# Fitting a helical minibinder to an acidic face of barstar

An aspartate sits at the centre of this binding site, on a helix lined with other acidic side chains. It belongs to the target, a barstar (barnase inhibitor) domain-containing protein from Pseudomonadota.

Target sequence: MAHEFEGERYRICIDAHVTSKDALFSRVTDTAYLGYSSFTGWDAFMDMFRSRLSNSVIRMEIENRDLCGLPERDRSTWVEVLDELEDEFPDKIRLVQSNG

The starting minibinder, 78 residues long: SLLEKVFDKVIELRKKHNSAKHQALKLFAEMYGKAKKEGDEEKVKEVRKKGIRSIEKAVKKYPEYKELQKLIDKLINQ

Predicted complex (target, then binder):
Amino acid sequence: MAHEFEGERYRICIDAHVTSKDALFSRVTDTAYLGYSSFTGWDAFMDMFRSRLSNSVIRMEIENRDLCGLPERDRSTWVEVLDELEDEFPDKIRLVQSNG
Amino acid sequence: SLLEKVFDKVIELRKKHNSAKHQALKLFAEMYGKAKKEGDEEKVKEVRKKGIRSIEKAVKKYPEYKELQKLIDKLINQ
């Protein structure tokens, strides 16, 4: 019986150690390499995230274990980004629970 | 309070759904309560708009969010 999935698989955990927008970007791209080591802002990050999901055979699981290290505006933007990406790529990215 | 009922319903729904829509709703409820306690009316207006948009999208995809929508409507109209 052939394997069910041959692509890339990543689990990205955002915890209390992620204390800035740039640290969040690094956590994501260090885990699942979005084509760059860093990003100048949310627009560039989102463009490359969308491109990575669009062009790759990939499954990303996002664990929002603790978002309280992030500034409130960046927490809000992060969850809105994930909402949009889950709608756009339901078979490639999804949120997972930390407890289990 | 109405805010407590909103959080209780969010917790109940989390056991069935762990989506970005659910996490966004939880975050907006938290931000709303904090802004109201602090008296930050500009922030209250901003969060209310985002929360209404978010719950409308969630109900379209998951009908079980309709009860949460009713609680949120009561909360923002009190």
């Amino acid at each position: 019986m052939a394997h069910e999935f041959e692509g890339e698989r990543y689990r990205i955990c955002i915890d209390a150690h992620v204390t800035s927008k740039d640290a969040l970007f690094s956590r994501v791209t260090d885990t699942a390499y979005l084509g760059y080591s860093s990003f100048t802002g949310w627009d560039a990050f989102m463009d490359m995230f969308r491109s990575r999901l669009s062009n790759s055979v990939i499954r990303m699981e996002i664990e929002n274990r603790d978002l309280c290290g992030l500034p409130e505006r960046d927490r809000s933007t992060w969850v809105e980004v994930l909402d949009e990406l889950e709608d756009e790529f339901p078979d490639k990215i999804r949120l997972v629970q930390s407890n289990g | 309070s109405l805010l407590e009922k909103v959080f209780d319903k969010v917790i109940e729904l989390r056991k069935k759904h762990n989506s970005a829509k659910h996490q966004a709703l939880k975050l907006f409820a938290e931000m709303y309560g904090k802004a109201k306690k602090e008296g930050d009316e500009e922030k209250v207006k901003e969060v209310r708009k985002k929360g209404i948009r978010s719950i409308e999208k969630a109900v379209k995809k998951y009908p079980e969010y309709k009860e949460l929508q009713k609680l949120i409507d009561k909360l923002i109209n009190q």

That aspartate is D83. In the starting design, lysines from binder helices 2 and 3 pair with it and with the target's E72, E80 and D87, while the loop before helix 2 lies beside the target's V96 and Q97. All structures and binding changes here are computed predictions, and none comes from an experiment.

Each step mutates the incumbent, the best design so far. Mutations carry forward only when their design becomes the incumbent.

## Helix 2 and its neighbours

Q: What does Q23L do in binder helix 2?

A: Predicted affinity rises sharply, and this design becomes the incumbent. The glutamine hydrogen-bonds to target N64 and rests against target L95, whereas the leucine nestles against target N64 and V79. Binder N18 also gains a hydrogen bond to the backbone of target L95. Covering a hydrophobic valine is probably worth more here than the glutamine's polar contact.

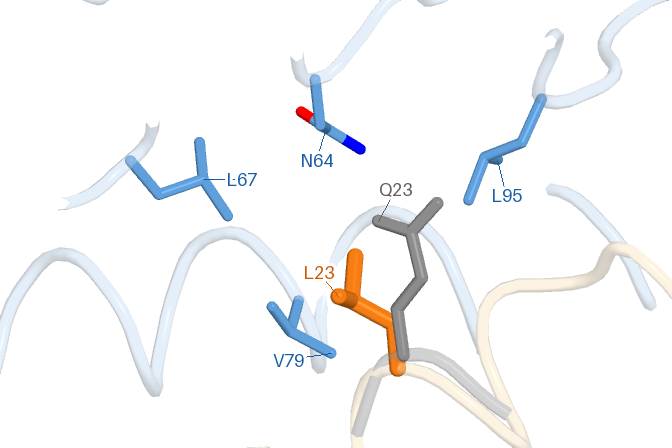
Q23L beside target N64, L67, V79 and L95, with the old side chain gray, the new one orange and target residues blue. These views use one predicted model apiece and draw its polar contacts as dashes; a bond that most other predictions lack is treated as absent in the text.

Q: How do R14Q, M31H and K57T fare together?

A: They bring a large predicted loss. H31 adds a hydrogen bond to target E72, and position 14 only grazes target Q97 either way. However, T57 loses the lysine's salt bridge to target D83, and binder K50 lets go of target S76. Removing positive charge opposite an acidic surface is a plausible cause, though no mutation is tested separately.

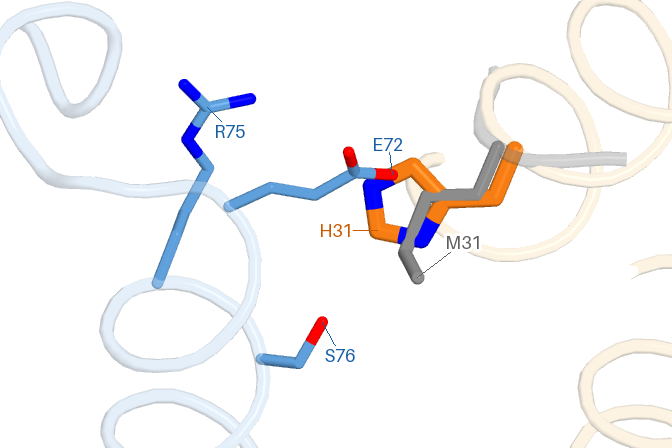
M31H with target E72, R75 and S76.

Q: What about R14Q with A20S and Q69K?

A: The variant is predicted to bind far more weakly. S20 keeps the alanine's contacts with target L82, D83 and E86 and adds hydrogen bonds to both acids. Q14 makes a backbone hydrogen bond with target Q97, and position 69 stays off the interface. Meanwhile, binder K43 and K50 lose their links to target E72 and S76. New hydrogen bonds need not help, since polar groups must shed water to form them.

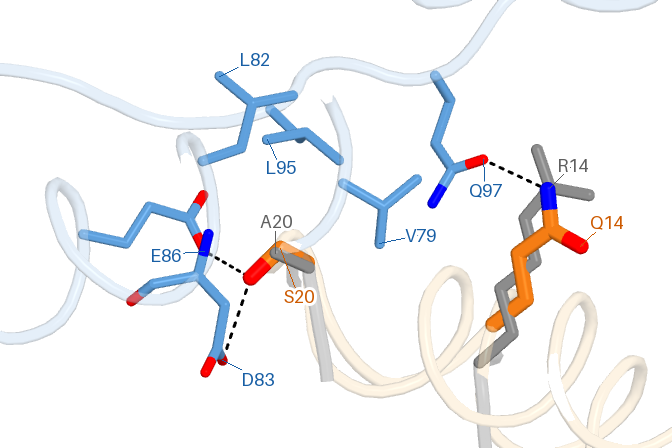
A20S and R14Q with target V79, L82, D83, E86, L95 and Q97.

## The loop before helix 2

Q: What happens with N18P in the binder's loop?

A: Predicted affinity falls steeply. The asparagine hydrogen-bonds to the backbone of target L95 and lies against target Q97, while proline merely brushes target E86. Proline has no hydrogen bond donor and restricts the loop's shape, and either could explain the loss.

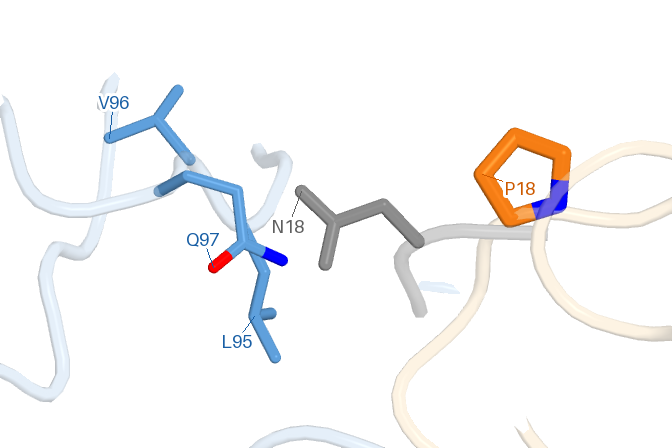
N18P near target L95, V96 and Q97.

Q: And N18Y and S19K, joined by K61N in helix 3?

A: The result is a large predicted loss. In the incumbent, N18 holds the target backbone, S19 skims target E86 and L95, and K61 pairs with target D87. The variant cannot be placed reliably on the target, so its contacts cannot show which mutation matters most.

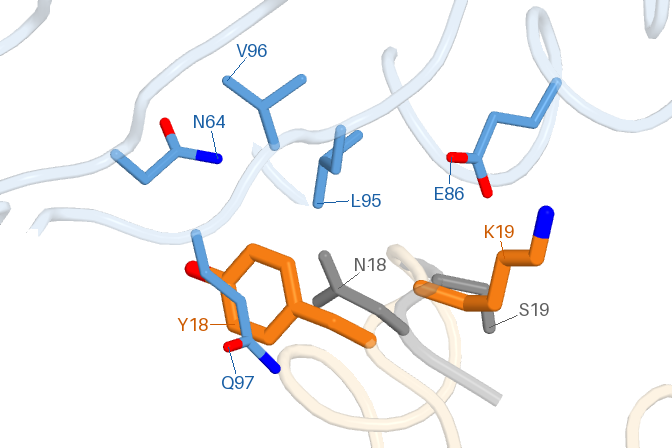
N18Y and S19K with target N64, E86, L95, V96 and Q97.

## The binding face of helix 2

Q: How does the binder respond to A20K with K34A?

A: Predicted affinity decreases greatly, and no dependable binding arrangement emerges. A20 fits closely against target L82 and D83, while K34 has only a marginal contact with target E72. Lysine may be too long for the alanine's spot despite the nearby acids, although the paired mutation leaves that unproven.

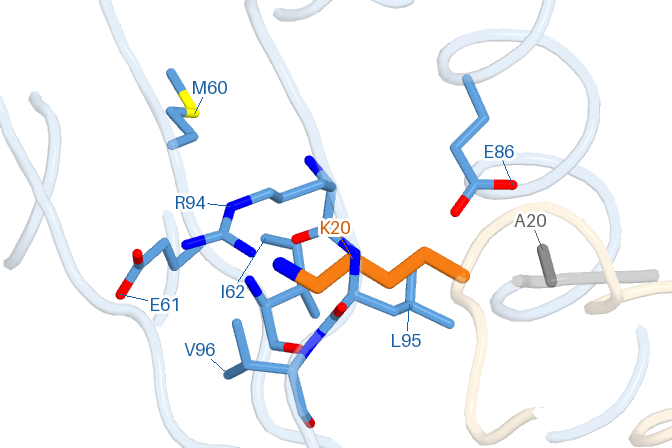
A20K, with the variant laid onto the earlier design's pose, near target M60, E61, I62, E86, R94, L95 and V96.

Q: What comes of K21R plus L23I?

A: Much weaker binding is predicted. The incumbent's K21 bridges to target D83 and D87, and its L23 touches target N64 and V79, but the variant's position is uncertain. These mutations preserve charge and hydrophobicity, which suggests that shape matters at one or both sites.

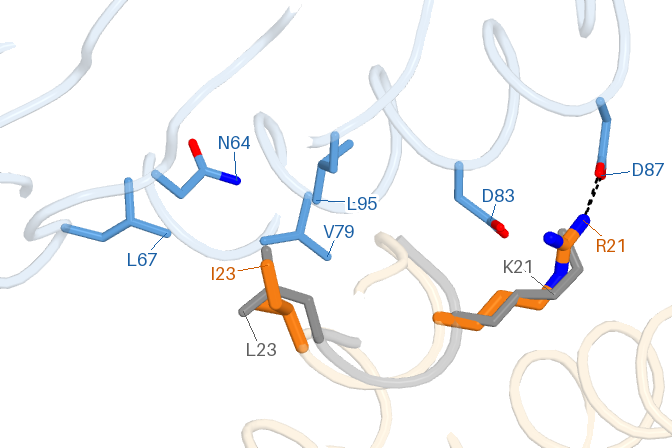
L23I and K21R with target N64, L67, V79, D83, D87 and L95.

Q: What does L23N do alone?

A: Predicted affinity falls a long way, and the modelled complex is too uncertain to read. Asparagine is close to leucine in size but polar, so it probably makes a poor partner for target V79. That fits leucine's advantage over the original glutamine.

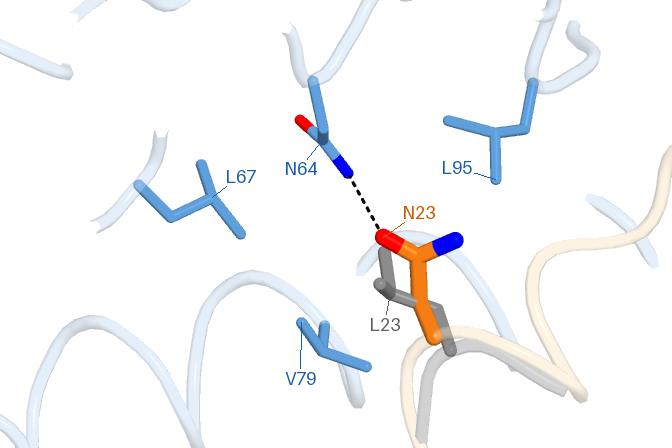
L23N beside target N64, L67, V79 and L95.

## Helices 2 and 3 along the target helix

Q: What follows from K43Y and K45E in helix 3?

A: Predicted affinity increases, and both mutations join the incumbent. K43's salt bridge to target E72 gives way to a tyrosine that hydrogen-bonds to that glutamate and lies against both it and target R73. Salt bridges also form from binder K34 to target E72 and from binder E46 to target R73, and binder M31 reaches target S76. Position 45 makes no lasting target contact, so tyrosine is the likelier contributor, but the pair is never separated.

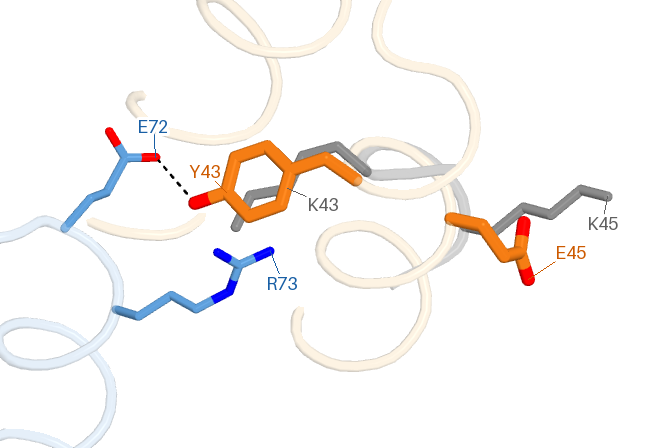
K43Y and K45E with target E72 and R73.

Q: How does A24Q play out in helix 2?

A: It produces a large predicted loss. Alanine scarcely reaches target V79, and glutamine makes fuller contact. Yet binder K50 loses its bonds to target S76 and E80 and ends up near the positive target R73. The longer side chain may disturb this neighbouring polar network.

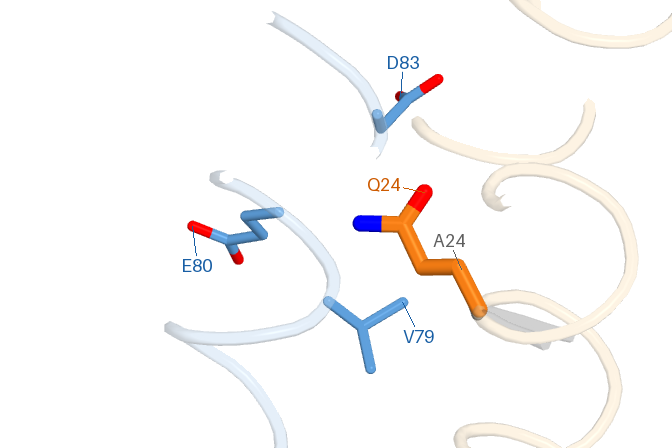
A24Q with target V79, E80 and D83.

Q: What does A20S do by itself?

A: The binder is predicted to bind much more weakly. Serine retains the contacts with target L82, D83 and E86 and adds a hydrogen bond to the last, so the contacts do not explain the result. Burying a hydroxyl in a tight space may cost more than that bond returns.

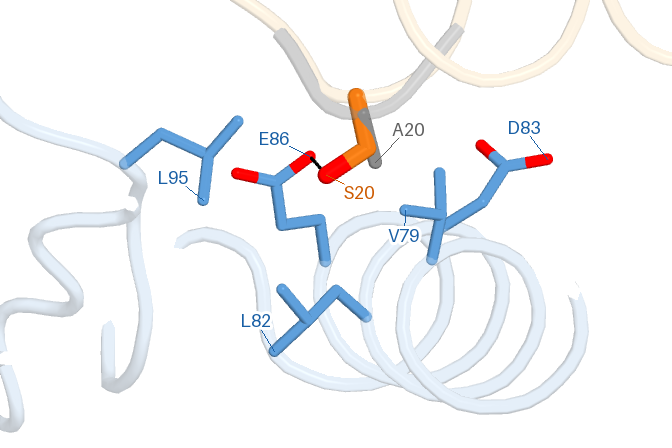
A20S among target V79, L82, D83, E86 and L95.

## Behind the contact surface

Q: What is the effect of V44I and I52K in binder helix 3, with E64D in helix 4?

A: There is a predicted gain, and all three enter the incumbent. None of these positions holds a steady target contact before or after, and binder N18 even loses some packing against target L95. The contacts offer no explanation, though an effect on the binder's own fold or overall charge is possible.

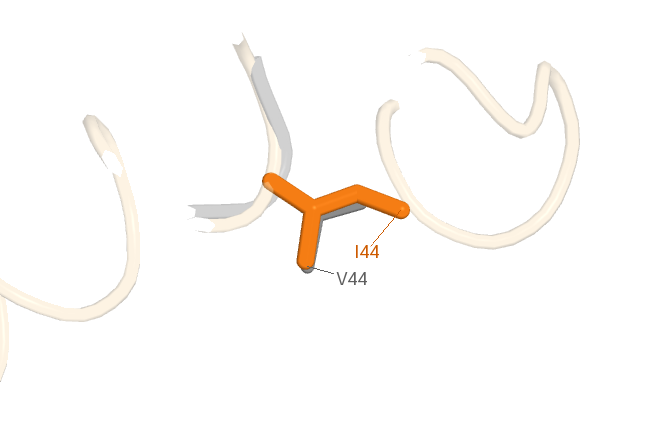
V44I, with no target residue close enough to be drawn.

## From the loop to the E72 and R73 end of the target site

Q: What happens when N18H accompanies A24I?

A: Predicted affinity decreases sharply. The isoleucine reaches target V79, L82, D83 and L95, but the binder shifts, and its A20 leaves target L82, D83 and E86 for L95. H18 keeps none of the asparagine's bonds to target L95 and Q97. Added bulk, a lost loop anchor or both could be responsible.

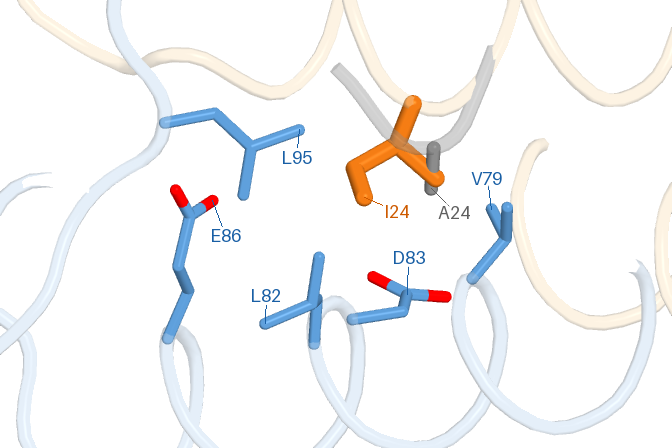
A24I, with the old binder laid onto the new pose, near target V79, L82, D83, E86 and L95.

Q: How about N18P paired with E46S?

A: The predicted loss is large. Proline again gives up the loop's hydrogen bonds to the target. S46 drops the salt bridge to target R73, and binder Y43 loses its hold on that arginine. Given its earlier result alone, N18P may account for much of this.

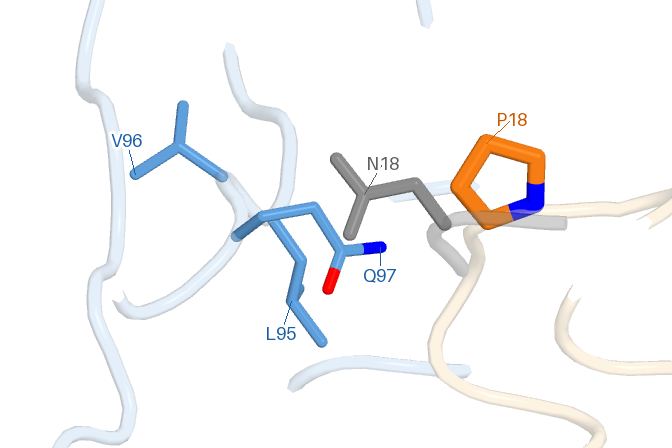
N18P beside target L95, V96 and Q97.

Q: What does reversing a charge with E46R do?

A: Predicted affinity falls. Glutamate pairs with target R73, whereas arginine sets a like charge beside it, and binder Y43 no longer rests there. Repulsion is the likely reason: even on an acidic target, a locally positive spot favors a negative partner.

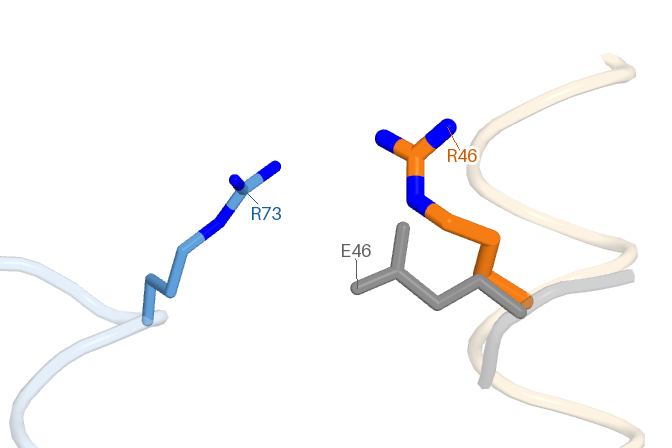
E46R next to target R73.

Q: How do R14Q, L27W and M31H perform as a set?

A: Far weaker binding is predicted, with no trustworthy placement on the target. In the incumbent, L27 lies against target R75 and S76, M31 against target E72 and S76, and R14 only just meets target Q97. Tryptophan might crowd the helices apart, but its effect cannot be separated from the others.

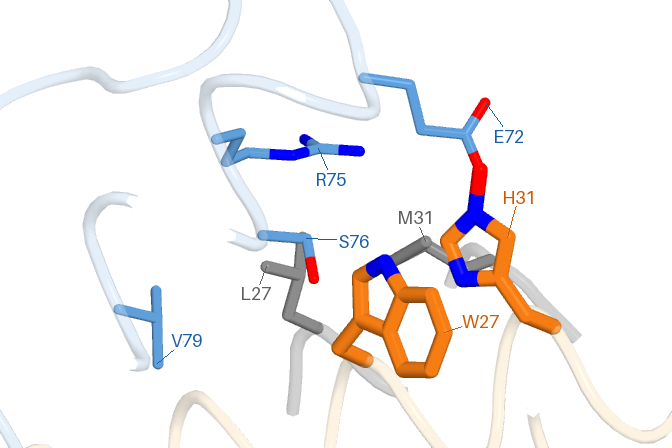
L27W and M31H with target E72, R75, S76 and V79.

## The whole interface

The best design carries Q23L, K43Y, V44I, K45E, I52K and E64D. It is predicted to bind far more tightly than the start, with a confidently modelled interface.

Final sequence: SLLEKVFDKVIELRKKHNSAKHLALKLFAEMYGKAKKEGDEEYIEEVRKKGKRSIEKAVKKYPDYKELQKLIDKLINQ

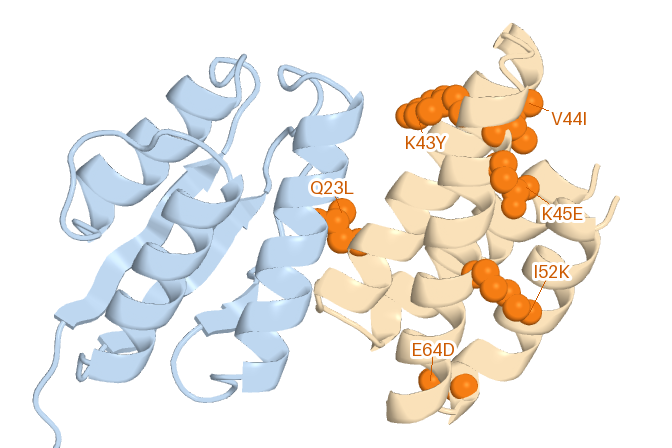
The final complex, with the target pale blue, the binder pale orange and side chains that differ from the start as orange spheres.

The predictions favor a closely fitted, nonpolar centre on binder helix 2: alanine at 20 against target L82 and D83, leucine at 23 against target V79, and a small alanine at 24. In the loop, they favor asparagine at 18, bonded to target Q97 and the L95 backbone. Binder L27, M31 and Y43 extend the packing toward target E72 and R73, though these positions change only alongside other mutations.

Around that centre, the favored design matches charges locally. Binder lysines 21, 34, 50, 57 and 61 meet the target's acids, and binder E46 meets target R73. The predictions argue against polar side chains at 20 or 23, extra bulk at 24, proline at 18 and a positive charge at 46.